The target was a DsbA family protein from Streptomyces, or possibly one domain of it. The site addressed by the binder, a nanobody of 114 residues, was a largely helical surface bordered by loops.

Target sequence: MDEPTAAGPAGTALDVWCELQCPDCHRAQSDLRALRERYGDVLEIRLRHFPLAKHKYAYSAAQAYEEAYAQGRADAYAEAVLARTDELGERGEALLLDVAGELGLDAEEFETALIDGRHLLAVDADQAEGKAIGVAGTPTYVIGGERLDGGKSQEGLRERIEEIADRLLGR

Starting nanobody: QVQLVETGGGLVQPGGSLRLSCTASGFTDEIQLMTWYRQAPGKQRELVAVILSGFGRKNYTDSVRGRFTISRDNTKNMVYLQMNSLKPEDTAVYYCNVNGDDSWGQGTQVTVSS

Predicted starting complex, target first:
Amino acid sequence: MDEPTAAGPAGTALDVWCELQCPDCHRAQSDLRALRERYGDVLEIRLRHFPLAKHKYAYSAAQAYEEAYAQGRADAYAEAVLARTDELGERGEALLLDVAGELGLDAEEFETALIDGRHLLAVDADQAEGKAIGVAGTPTYVIGGERLDGGKSQEGLRERIEEIADRLLGR
Amino acid sequence: QVQLVETGGGLVQPGGSLRLSCTASGFTDEIQLMTWYRQAPGKQRELVAVILSGFGRKNYTDSVRGRFTISRDNTKNMVYLQMNSLKPEDTAVYYCNVNGDDSWGQGTQVTVSS
């Protein structure tokens, strides 16, 4: 039914290396929403998992994100969890399940997905790729071959992303 | 400094079994994810199996599912890979990794040959 839109040329995607317990990834959400509104489907914005070892629930949250993606609510799920990173640190997987319930996701399937490991290969593959291309923290943006570190400051990064996206899209 | 030591490799005939072990030391953060990779000559390193802390949280690449079993001993910071029904295409150097860290051990060679 829905054939994937033929992938645009390589480099028309914005990869955002992120993890859901990271407060800096929370601060990035308004810019990501604005980018989605400006570019719509012509620029694919992809969350790439980069769990930080210092955050106890980063791997669990990455699995939860993948299940929310499978159930069609990835962006809403990421926004909801990122708005509550302190609470995630305190409540762990209980928060992840509560957010799934708040969004109307299938709670029993969601809980099973956090336990049976179905998403672990995807999470590990993203983390390994991030390491291989030099990602060292979150958020890190990759577009058009350029890596932009957003972990200390978001200042000017959205404008730079827009410049690169406009060039790649011929705008 | 993170150190990873893989053991248990060897030469085995098709259909045979081996059990790999990996001892991990030197971390500053809690060990959450432990992973086995393998690299055959002339190929890129590829994922084999993952295990996250806690019961039941593990997965395998399709080519080894049903034949390999990953497990861990949290009291010793060890991860294991039980490899059954080995095939020539399983021939590779096997590496473990912890938390996606940049550190790698020397690996352990598995050779499946008649």
């Amino acid at each position: 039914m829905d054939e994937p839109t033929a992938a645009g040329p390589a480099g028309t995607a914005l990869d955002v290396w992120c993890e859901l317990q990271c407060p800096d990834c929370h601060r990035a959400q308004s810019d990501l929403r604005a980018l989605r509104e400006r570019y719509g489907d012509v620029l694919e914005i992809r969350l790439r998992h980069f769990p930080l070892a210092k955050h106890k629930y980063a791997y669990s949250a990455a699995q939860a994100y993948e299940e929310a993606y499978a159930q069609g609510r990835a962006d809403a799920y990421a926004e909801a969890v990122l708005a509550r990173t302190d609470e995630l640190g305190e409540r762990g997987e209980a928060l992840l399940l509560d957010v799934a319930g708040e969004l109307g996701l299938d709670a029993e399937e969601f809980e099973t997905a956090l336990i049976d490991g179905r998403h672990l290969l995807a999470v590990d593959a993203d983390q390994a790729e991030g390491k291989a291309i030099g990602v060292a923290g979150t958020p890190t943006y990759v577009i058009g071959g350029e890596r932009l570190d957003g972990g200390k400051s978001q200042e000017g990064l959205r404008e730079r992303i827009e410049e690169i996206a406009d060039r790649l899209l011929g705008r | 400094q993170v150190q990873l030591v893989e053991t248990g490799g060897g030469l085995v005939q098709p259909g045979g079994s081996l059990r790999l072990s990996c001892t991990a030391s030197g971390f500053t953060d809690e060990i959450q994810l432990m992973t086995w990779y393998r690299q055959a000559p002339g190929k890129q390193r590829e994922l084999v199996a993952v295990i996250l802390s806690g019961f039941g949280r593990k997965n395998y690449t399709d080519s080894v599912r049903g034949r390999f079993t990953i497990s861990r001993d949290n009291t010793k910071n060890m991860v294991y890979l039980q490899m059954n029904s080995l095939k020539p295409e399983d021939t590779a150097v096997y590496y473990c990794n912890v938390n996606g860290d940049d550190s790698w051990g020397q690996g352990t060679q598995v050779t499946v040959s008649s």

Residues are numbered sequentially along each chain, without an antibody numbering scheme. At the outset, the nanobody's CDR1 lay against target residues A53 to K56, Y59 and D124, while CDR2 reached target Y59, E93 and the stretch from I115 to D124. All structures and binding outcomes described here were predicted in silico, and none was measured. Each mutant was made from, and compared with, the best design up to that point, termed the parent sequence.

## Mutant 1

The combination of D29Y (CDR1), G54D (CDR2) and G100V (CDR3) was predicted to improve binding. Y29 rested against target A53 and K54, as the aspartate had, while neither D54 nor V100 held a steady contact. Nearby, binder D101 gained a backbone hydrogen bond to target K131, and binder N99 left target A53. The larger aromatic surface at position 29 or an adjustment of CDR3 may have helped, but the effects could not be separated. This mutant became the parent sequence.

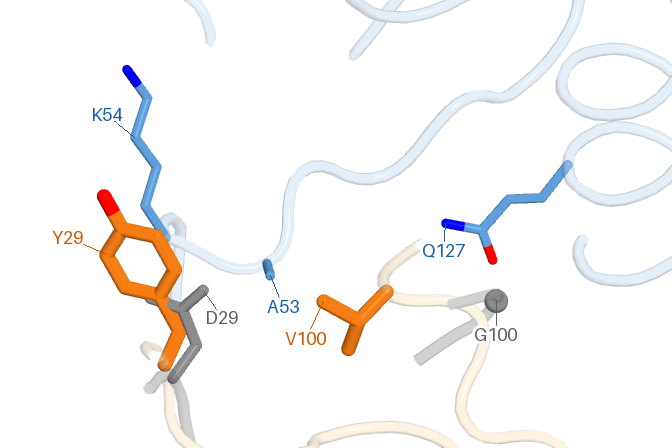
D29Y and G100V near target A53, K54 and Q127, with old side chains in gray, new ones in orange and target residues in blue. Each close-up shows one of several predicted models, with close polar atoms joined by dashes; only those that persist from model to model count as bonds in the text.

## Mutant 2

Y29L, L33F and N59S together were predicted to be highly deleterious, and the mutant could not be placed reliably on the target. In the parent sequence, binder L33 sat against target Y59 and D124, and binder N59 hydrogen-bonded to the backbone of target G117 while touching L121. Phenylalanine may have been too bulky for the first site, or serine too short for the second.

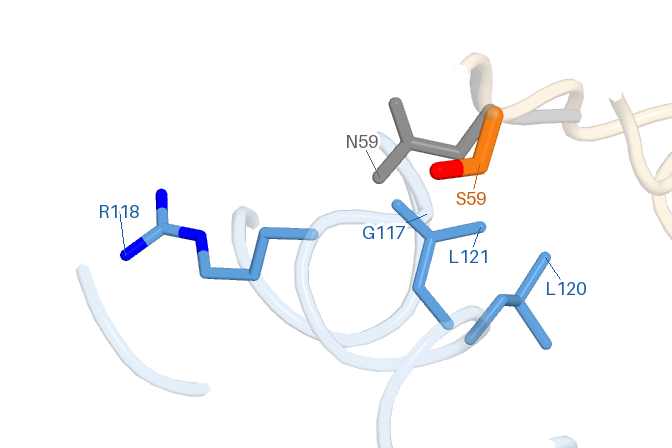
N59S, laid onto the earlier design's pose, beside target G117, R118, L120 and L121.

## Mutant 3

Pairing Y29L and L33F with R57K was predicted to impair binding severely, again leaving no dependable binding mode. In CDR2, R57 had formed a salt bridge with target E93 and a hydrogen bond to the backbone of target L114. Lysine keeps the charge but lacks the broad guanidinium group suited to serving both partners. The mutations shared with mutant 2 could equally have been responsible.

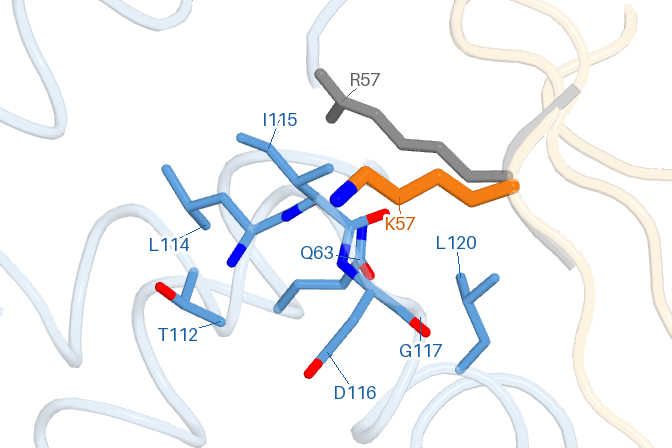
R57K, superimposed on the earlier design's pose, near target L114, I115, D116 and G117.

## Mutant 4

T35K, D54Q and F55G were jointly predicted to be beneficial. Binder T35 had by then only grazed target D124, whereas K35 formed a salt bridge with it. Q54 brushed target K56, Y57, S60 and E93, and position 55 made no lasting contact before or after. Binder L33 gained contact with target L120, although framework residues Y37 and L47 lost their hold on target D124 and L121, respectively. Either the new charge pair or removal of an aspartate near the acidic E93 may have contributed. All three mutations were carried forward.

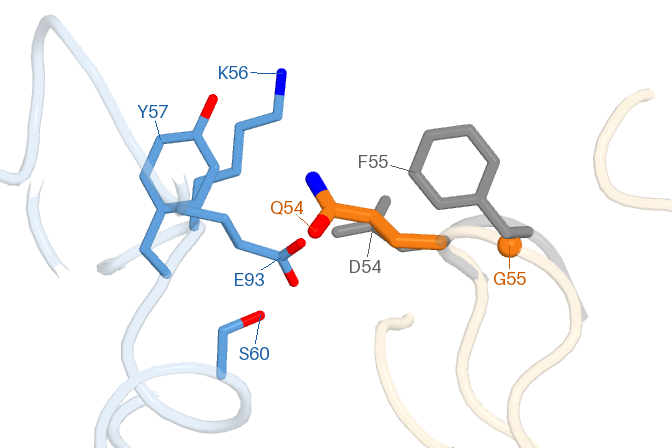
D54Q and F55G with target K56, Y57, S60 and E93.

## Mutant 5

The set Y29P, L52K and N59D was predicted to be very damaging, and no credible complex emerged. Binder L52 had lain against target Y59 and L120, a hydrophobic setting where a lysine charge would probably be costly. Proline also constrains the CDR1 backbone, and aspartate lacks the amide donor with which binder N59 presumably bonded to target G117.

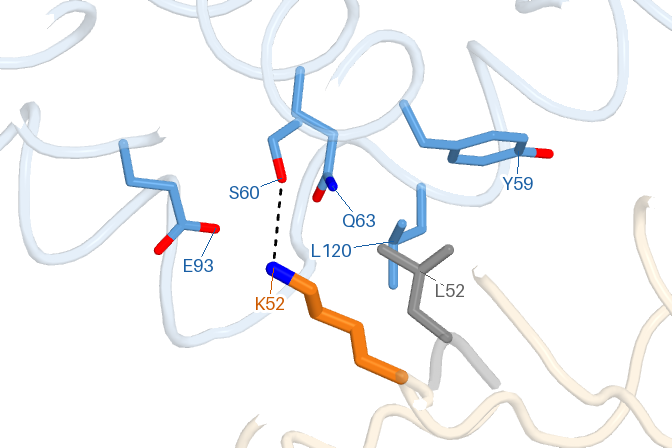
L52K among target Y59, S60, Q63, E93 and L120.

## Mutant 6

The single CDR1 mutation Q32L was predicted to be neutral. Glutamine had hydrogen-bonded to the backbone of target A53 and H55 and leaned against K56 and Y59. Leucine gave up those bonds but made nonpolar contact with target A53, K56 and Y59, which apparently compensated. The parent sequence kept Q32.

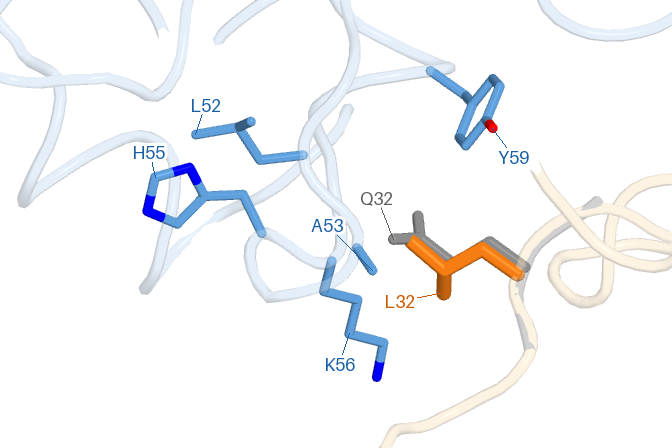
Q32L beside target L52, A53, H55, K56 and Y59.

## Mutant 7

Introducing V50I and R57L into CDR2 was predicted to impair binding. I50 kept the valine's contacts with target L120 and D124 but lost L121. L57 touched target I115 and G117, yet could form neither the salt bridge to E93 nor the hydrogen bond to L114. Loss of these polar interactions was a likely cause, although the isoleucine may have added to it.

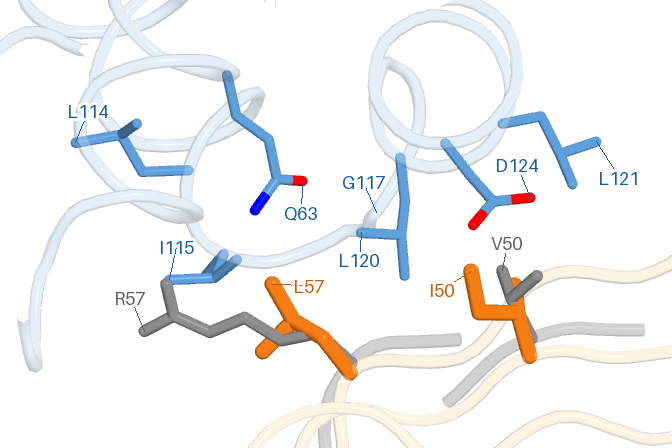
R57L and V50I with target L114, I115, G117, L120, L121 and D124.

## Mutant 8

K35R with D102E was predicted to be strongly deleterious, although both mutations conserved charge. Binder K35 had paired with target D124, while D102 in CDR3 had only skimmed target K131. The larger arginine head may not have fitted beside D124, but the placement of this mutant was too uncertain for contacts to explain the result.

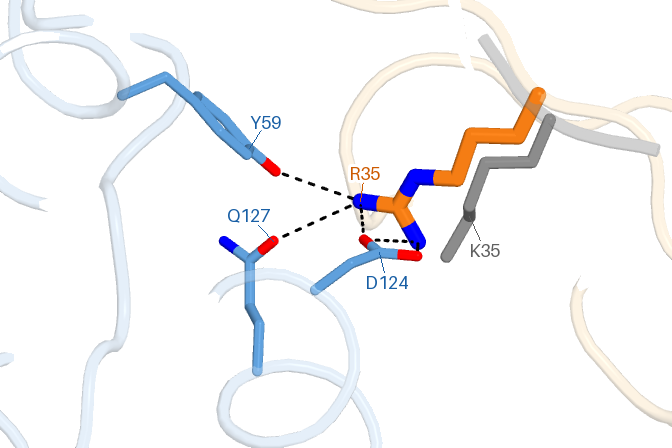
K35R near target Y59, D124 and Q127.

## Mutant 9

On its own, G56N in CDR2 was predicted to be advantageous. Neither glycine nor asparagine engaged the target steadily, and the only accompanying change was that binder L33 lost contact with target L120. The contacts therefore did not explain the gain, though an effect on loop conformation was possible. N56 entered the parent sequence.

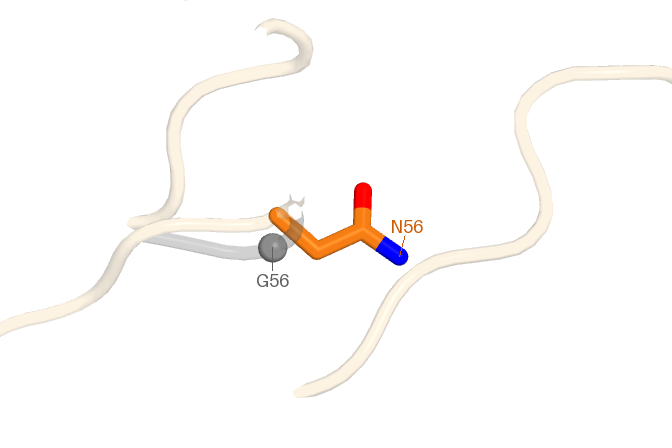
G56N, with no target residue close enough to be drawn.

## Mutant 10

Together, K58R, N99Q and D102N were predicted to impair binding greatly, and gave no trustworthy complex. Binder K58 and D102 had been marginal to the interface. Binder N99, in contrast, had hydrogen-bonded to target Y59, D124 and Q127, and through its backbone to K131. Lengthening this side chain by a methylene group may have put its amide out of register with its partners.

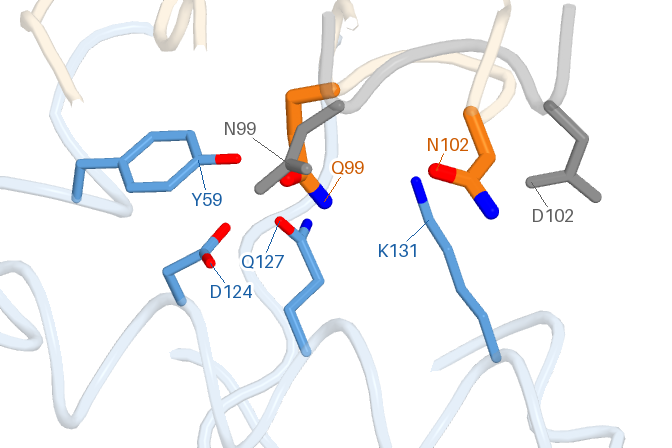
N99Q and D102N, laid onto the earlier design's pose, with target Y59, D124, Q127 and K131.

## Mutant 11

Three tyrosine mutations, Q32Y, N59Y and N99Y, were predicted to be severely damaging. Each replaced an amide that had hydrogen-bonded to the target: binder Q32 to A53 and H55, N59 to G117, and N99 to Y59, D124 and Q127. No reliable arrangement was found, perhaps because one or more of the rings could not fit where an amide had.

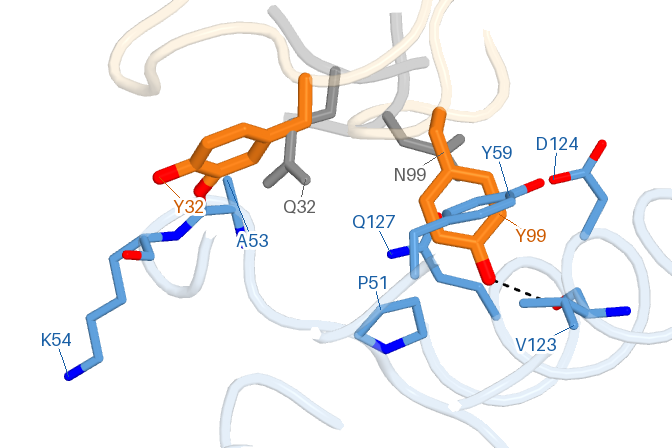
Q32Y and N99Y near target A53, K54, Y59, D124 and Q127.

## Mutant 12

Y29P combined with V50M was predicted to be deleterious. Proline lost the tyrosine's contacts with target A53 and K54. M50 retained target L120 and L121 and also reached D124, and binder L33 regained target L120. In CDR3, however, V100 left target A53 and N99 lost its backbone bond to target K131. The losses around the A53 loop may have outweighed the added contacts.

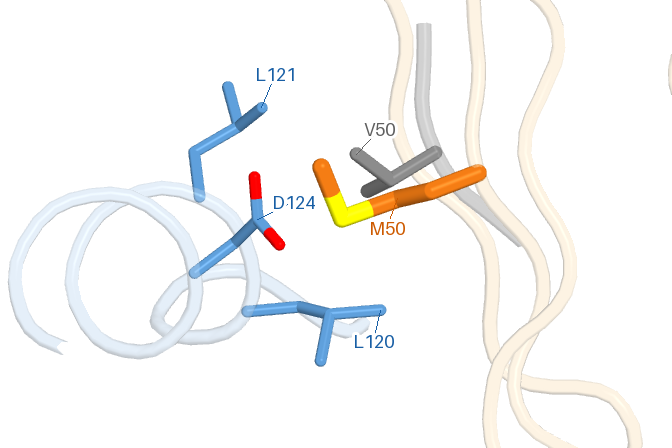
V50M against target L120, L121 and D124.

## Mutant 13

For L52K, K58I and N99Q, the mutant was predicted to impair binding markedly, and its position on the target was unresolved. Binder K58 had only brushed target D116, G117 and L120, so the other mutations were likelier causes. As in mutants 5 and 10, respectively, they put a charge beside target Y59 and L120 and lengthened the amide that had bonded to target D124 and Q127.

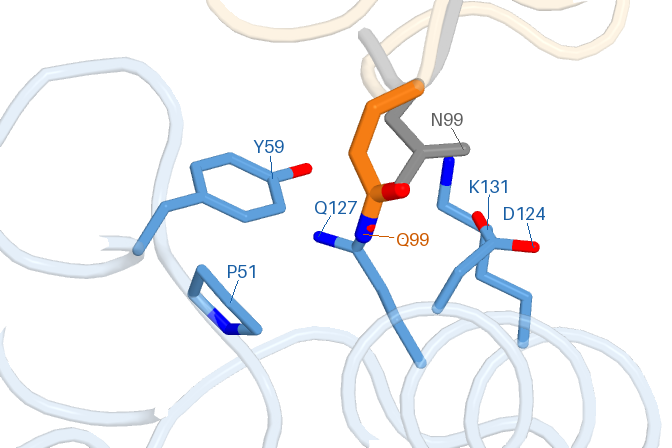
N99Q, superimposed on the earlier design's pose, with target P51, Y59, D124, Q127 and K131.

## Mutant 14

Y29L, L33I and R57G were collectively predicted to be highly damaging. L29 still met target A53 and K54, but I33 kept only Y59, losing D124. G57 made a main-chain hydrogen bond with target I115 in place of the arginine's links to E93 and L114. Binder V50, L52 and N99 also lost contacts. New polar interactions, from binder E30, K35 and Y37 to target K56, Q127 and D124 respectively, evidently did not make up for these losses.

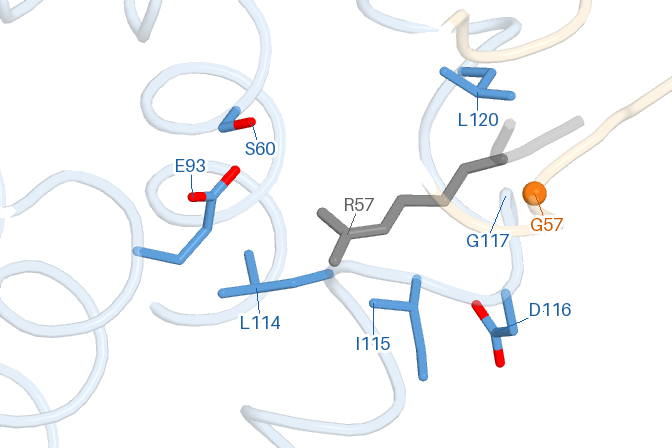
R57G near target E93, L114, I115 and G117.

## Mutant 15

K35T, which restored the starting residue, and Q54L were together predicted to improve binding. T35 replaced the salt bridge to target D124 with a hydrogen bond and close contact. Binder Y37 again hydrogen-bonded to D124, and binder L47 returned to target L121, suggesting that the shorter side chain let the framework settle closer. L54 kept the glutamine's contact with target E93 but not Y57, while binder Y29 and V100 lost target K54 and A53, respectively. Both mutations were retained, their separate contributions unknown.

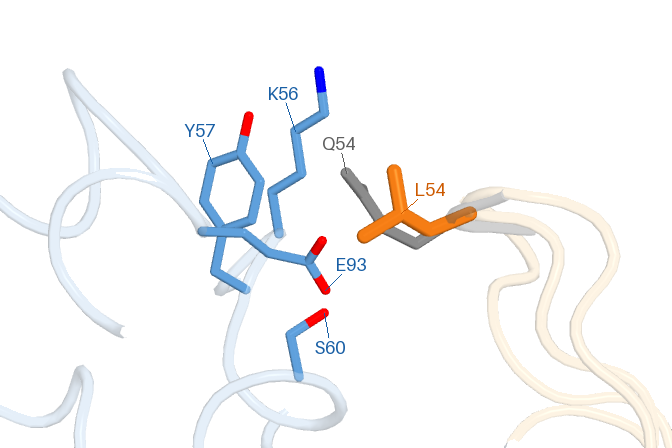
Q54L beside target K56, Y57, S60 and E93.

## Mutant 16

The combination of Q32N, T35L and L52V was predicted to be profoundly deleterious, with no convincing binding mode. Leucine removed the hydroxyl that binder T35 had offered target D124. The other mutations shortened side chains that had both reached target Y59, with binder L52 also touching target L120. Any of these changes could have loosened the centre of the interface.

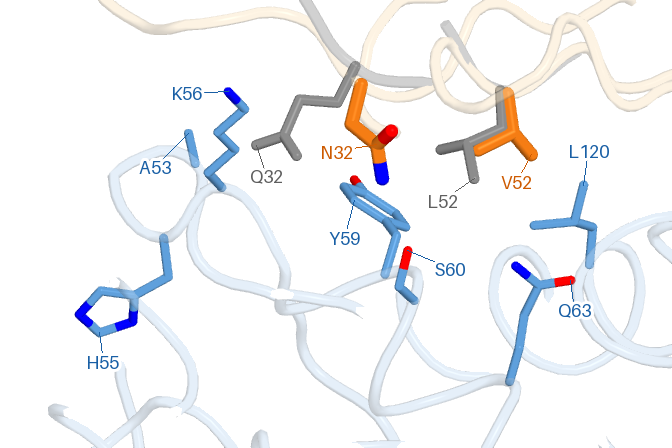
Q32N and L52V, laid onto the earlier design's pose, near target A53, K56, Y59 and L120.

## Mutant 17

Q32N with R57H was predicted to impair binding substantially. N32 bonded to the backbone of target K56 instead of A53 and no longer touched Y59. H57 kept target I115 but lost E93 and L114, consistent with a shorter, mostly uncharged side chain. The nanobody shifted, bringing its N99 against target Y59 and pulling its L33 and T35 away from target D124.

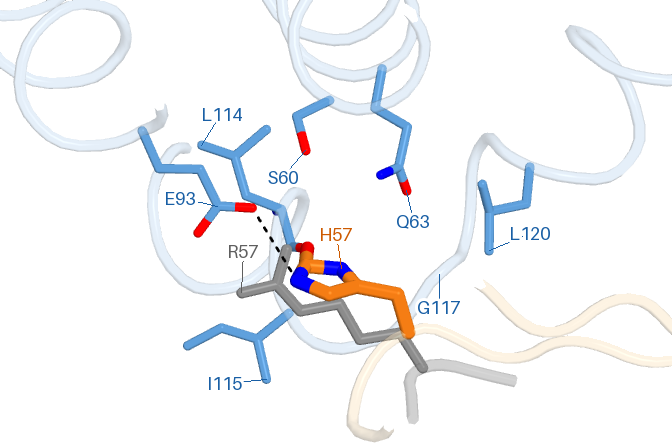
R57H among target Q63, E93, L114, I115 and G117.

## Resulting design and requirements of the site

Mutant 15 was the best design overall and was predicted to bind far better than the starting nanobody, with a confidently modelled interface. It differed from the start by D29Y, G54L, F55G, G56N and G100V.

Final sequence: QVQLVETGGGLVQPGGSLRLSCTASGFTYEIQLMTWYRQAPGKQRELVAVILSLGNRKNYTDSVRGRFTISRDNTKNMVYLQMNSLKPEDTAVYYCNVNVDDSWGQGTQVTVSS

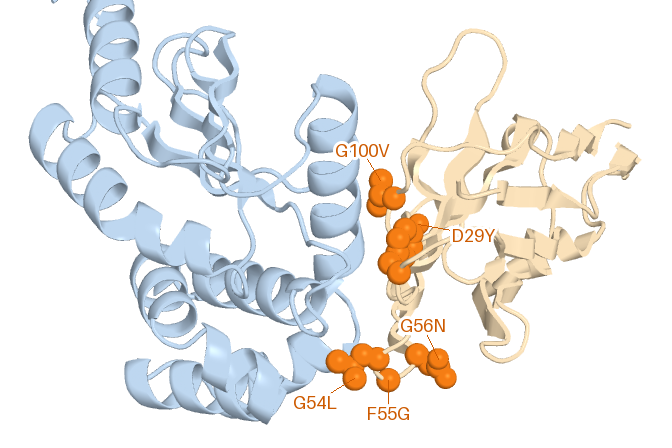
The final complex, with the target in pale blue, the binder in pale orange and side chains that differ from the start as orange spheres.

The predictions favored aliphatic side chains at binder L33, L47, V50 and L52, covering target Y59, L120 and L121 and flanking D124. That aspartate was best served by the hydroxyls of binder T35 and Y37, although lysine at position 35 was also accommodated. Arginine was favored at binder position 57, linking target E93 and L114, and every mutant that replaced it fared worse. Asparagine suited binder position 59, against the backbone of target G117 and R118, and position 99, beside target Q127.

At the edges, the best design placed Y29 on target A53, L54 on target E93, and V100 along target Q127, A128 and K131. Binder position 32 accepted glutamine or leucine, and N56 was favored without a steady contact.

The predictions argued against a charge at binder position 52, proline at 29, phenylalanine at 33, arginine or leucine at 35, a shorter side chain at 32, and larger residues at 59 or 99. These cautions remain inferences, since each of those mutations was tested only alongside others.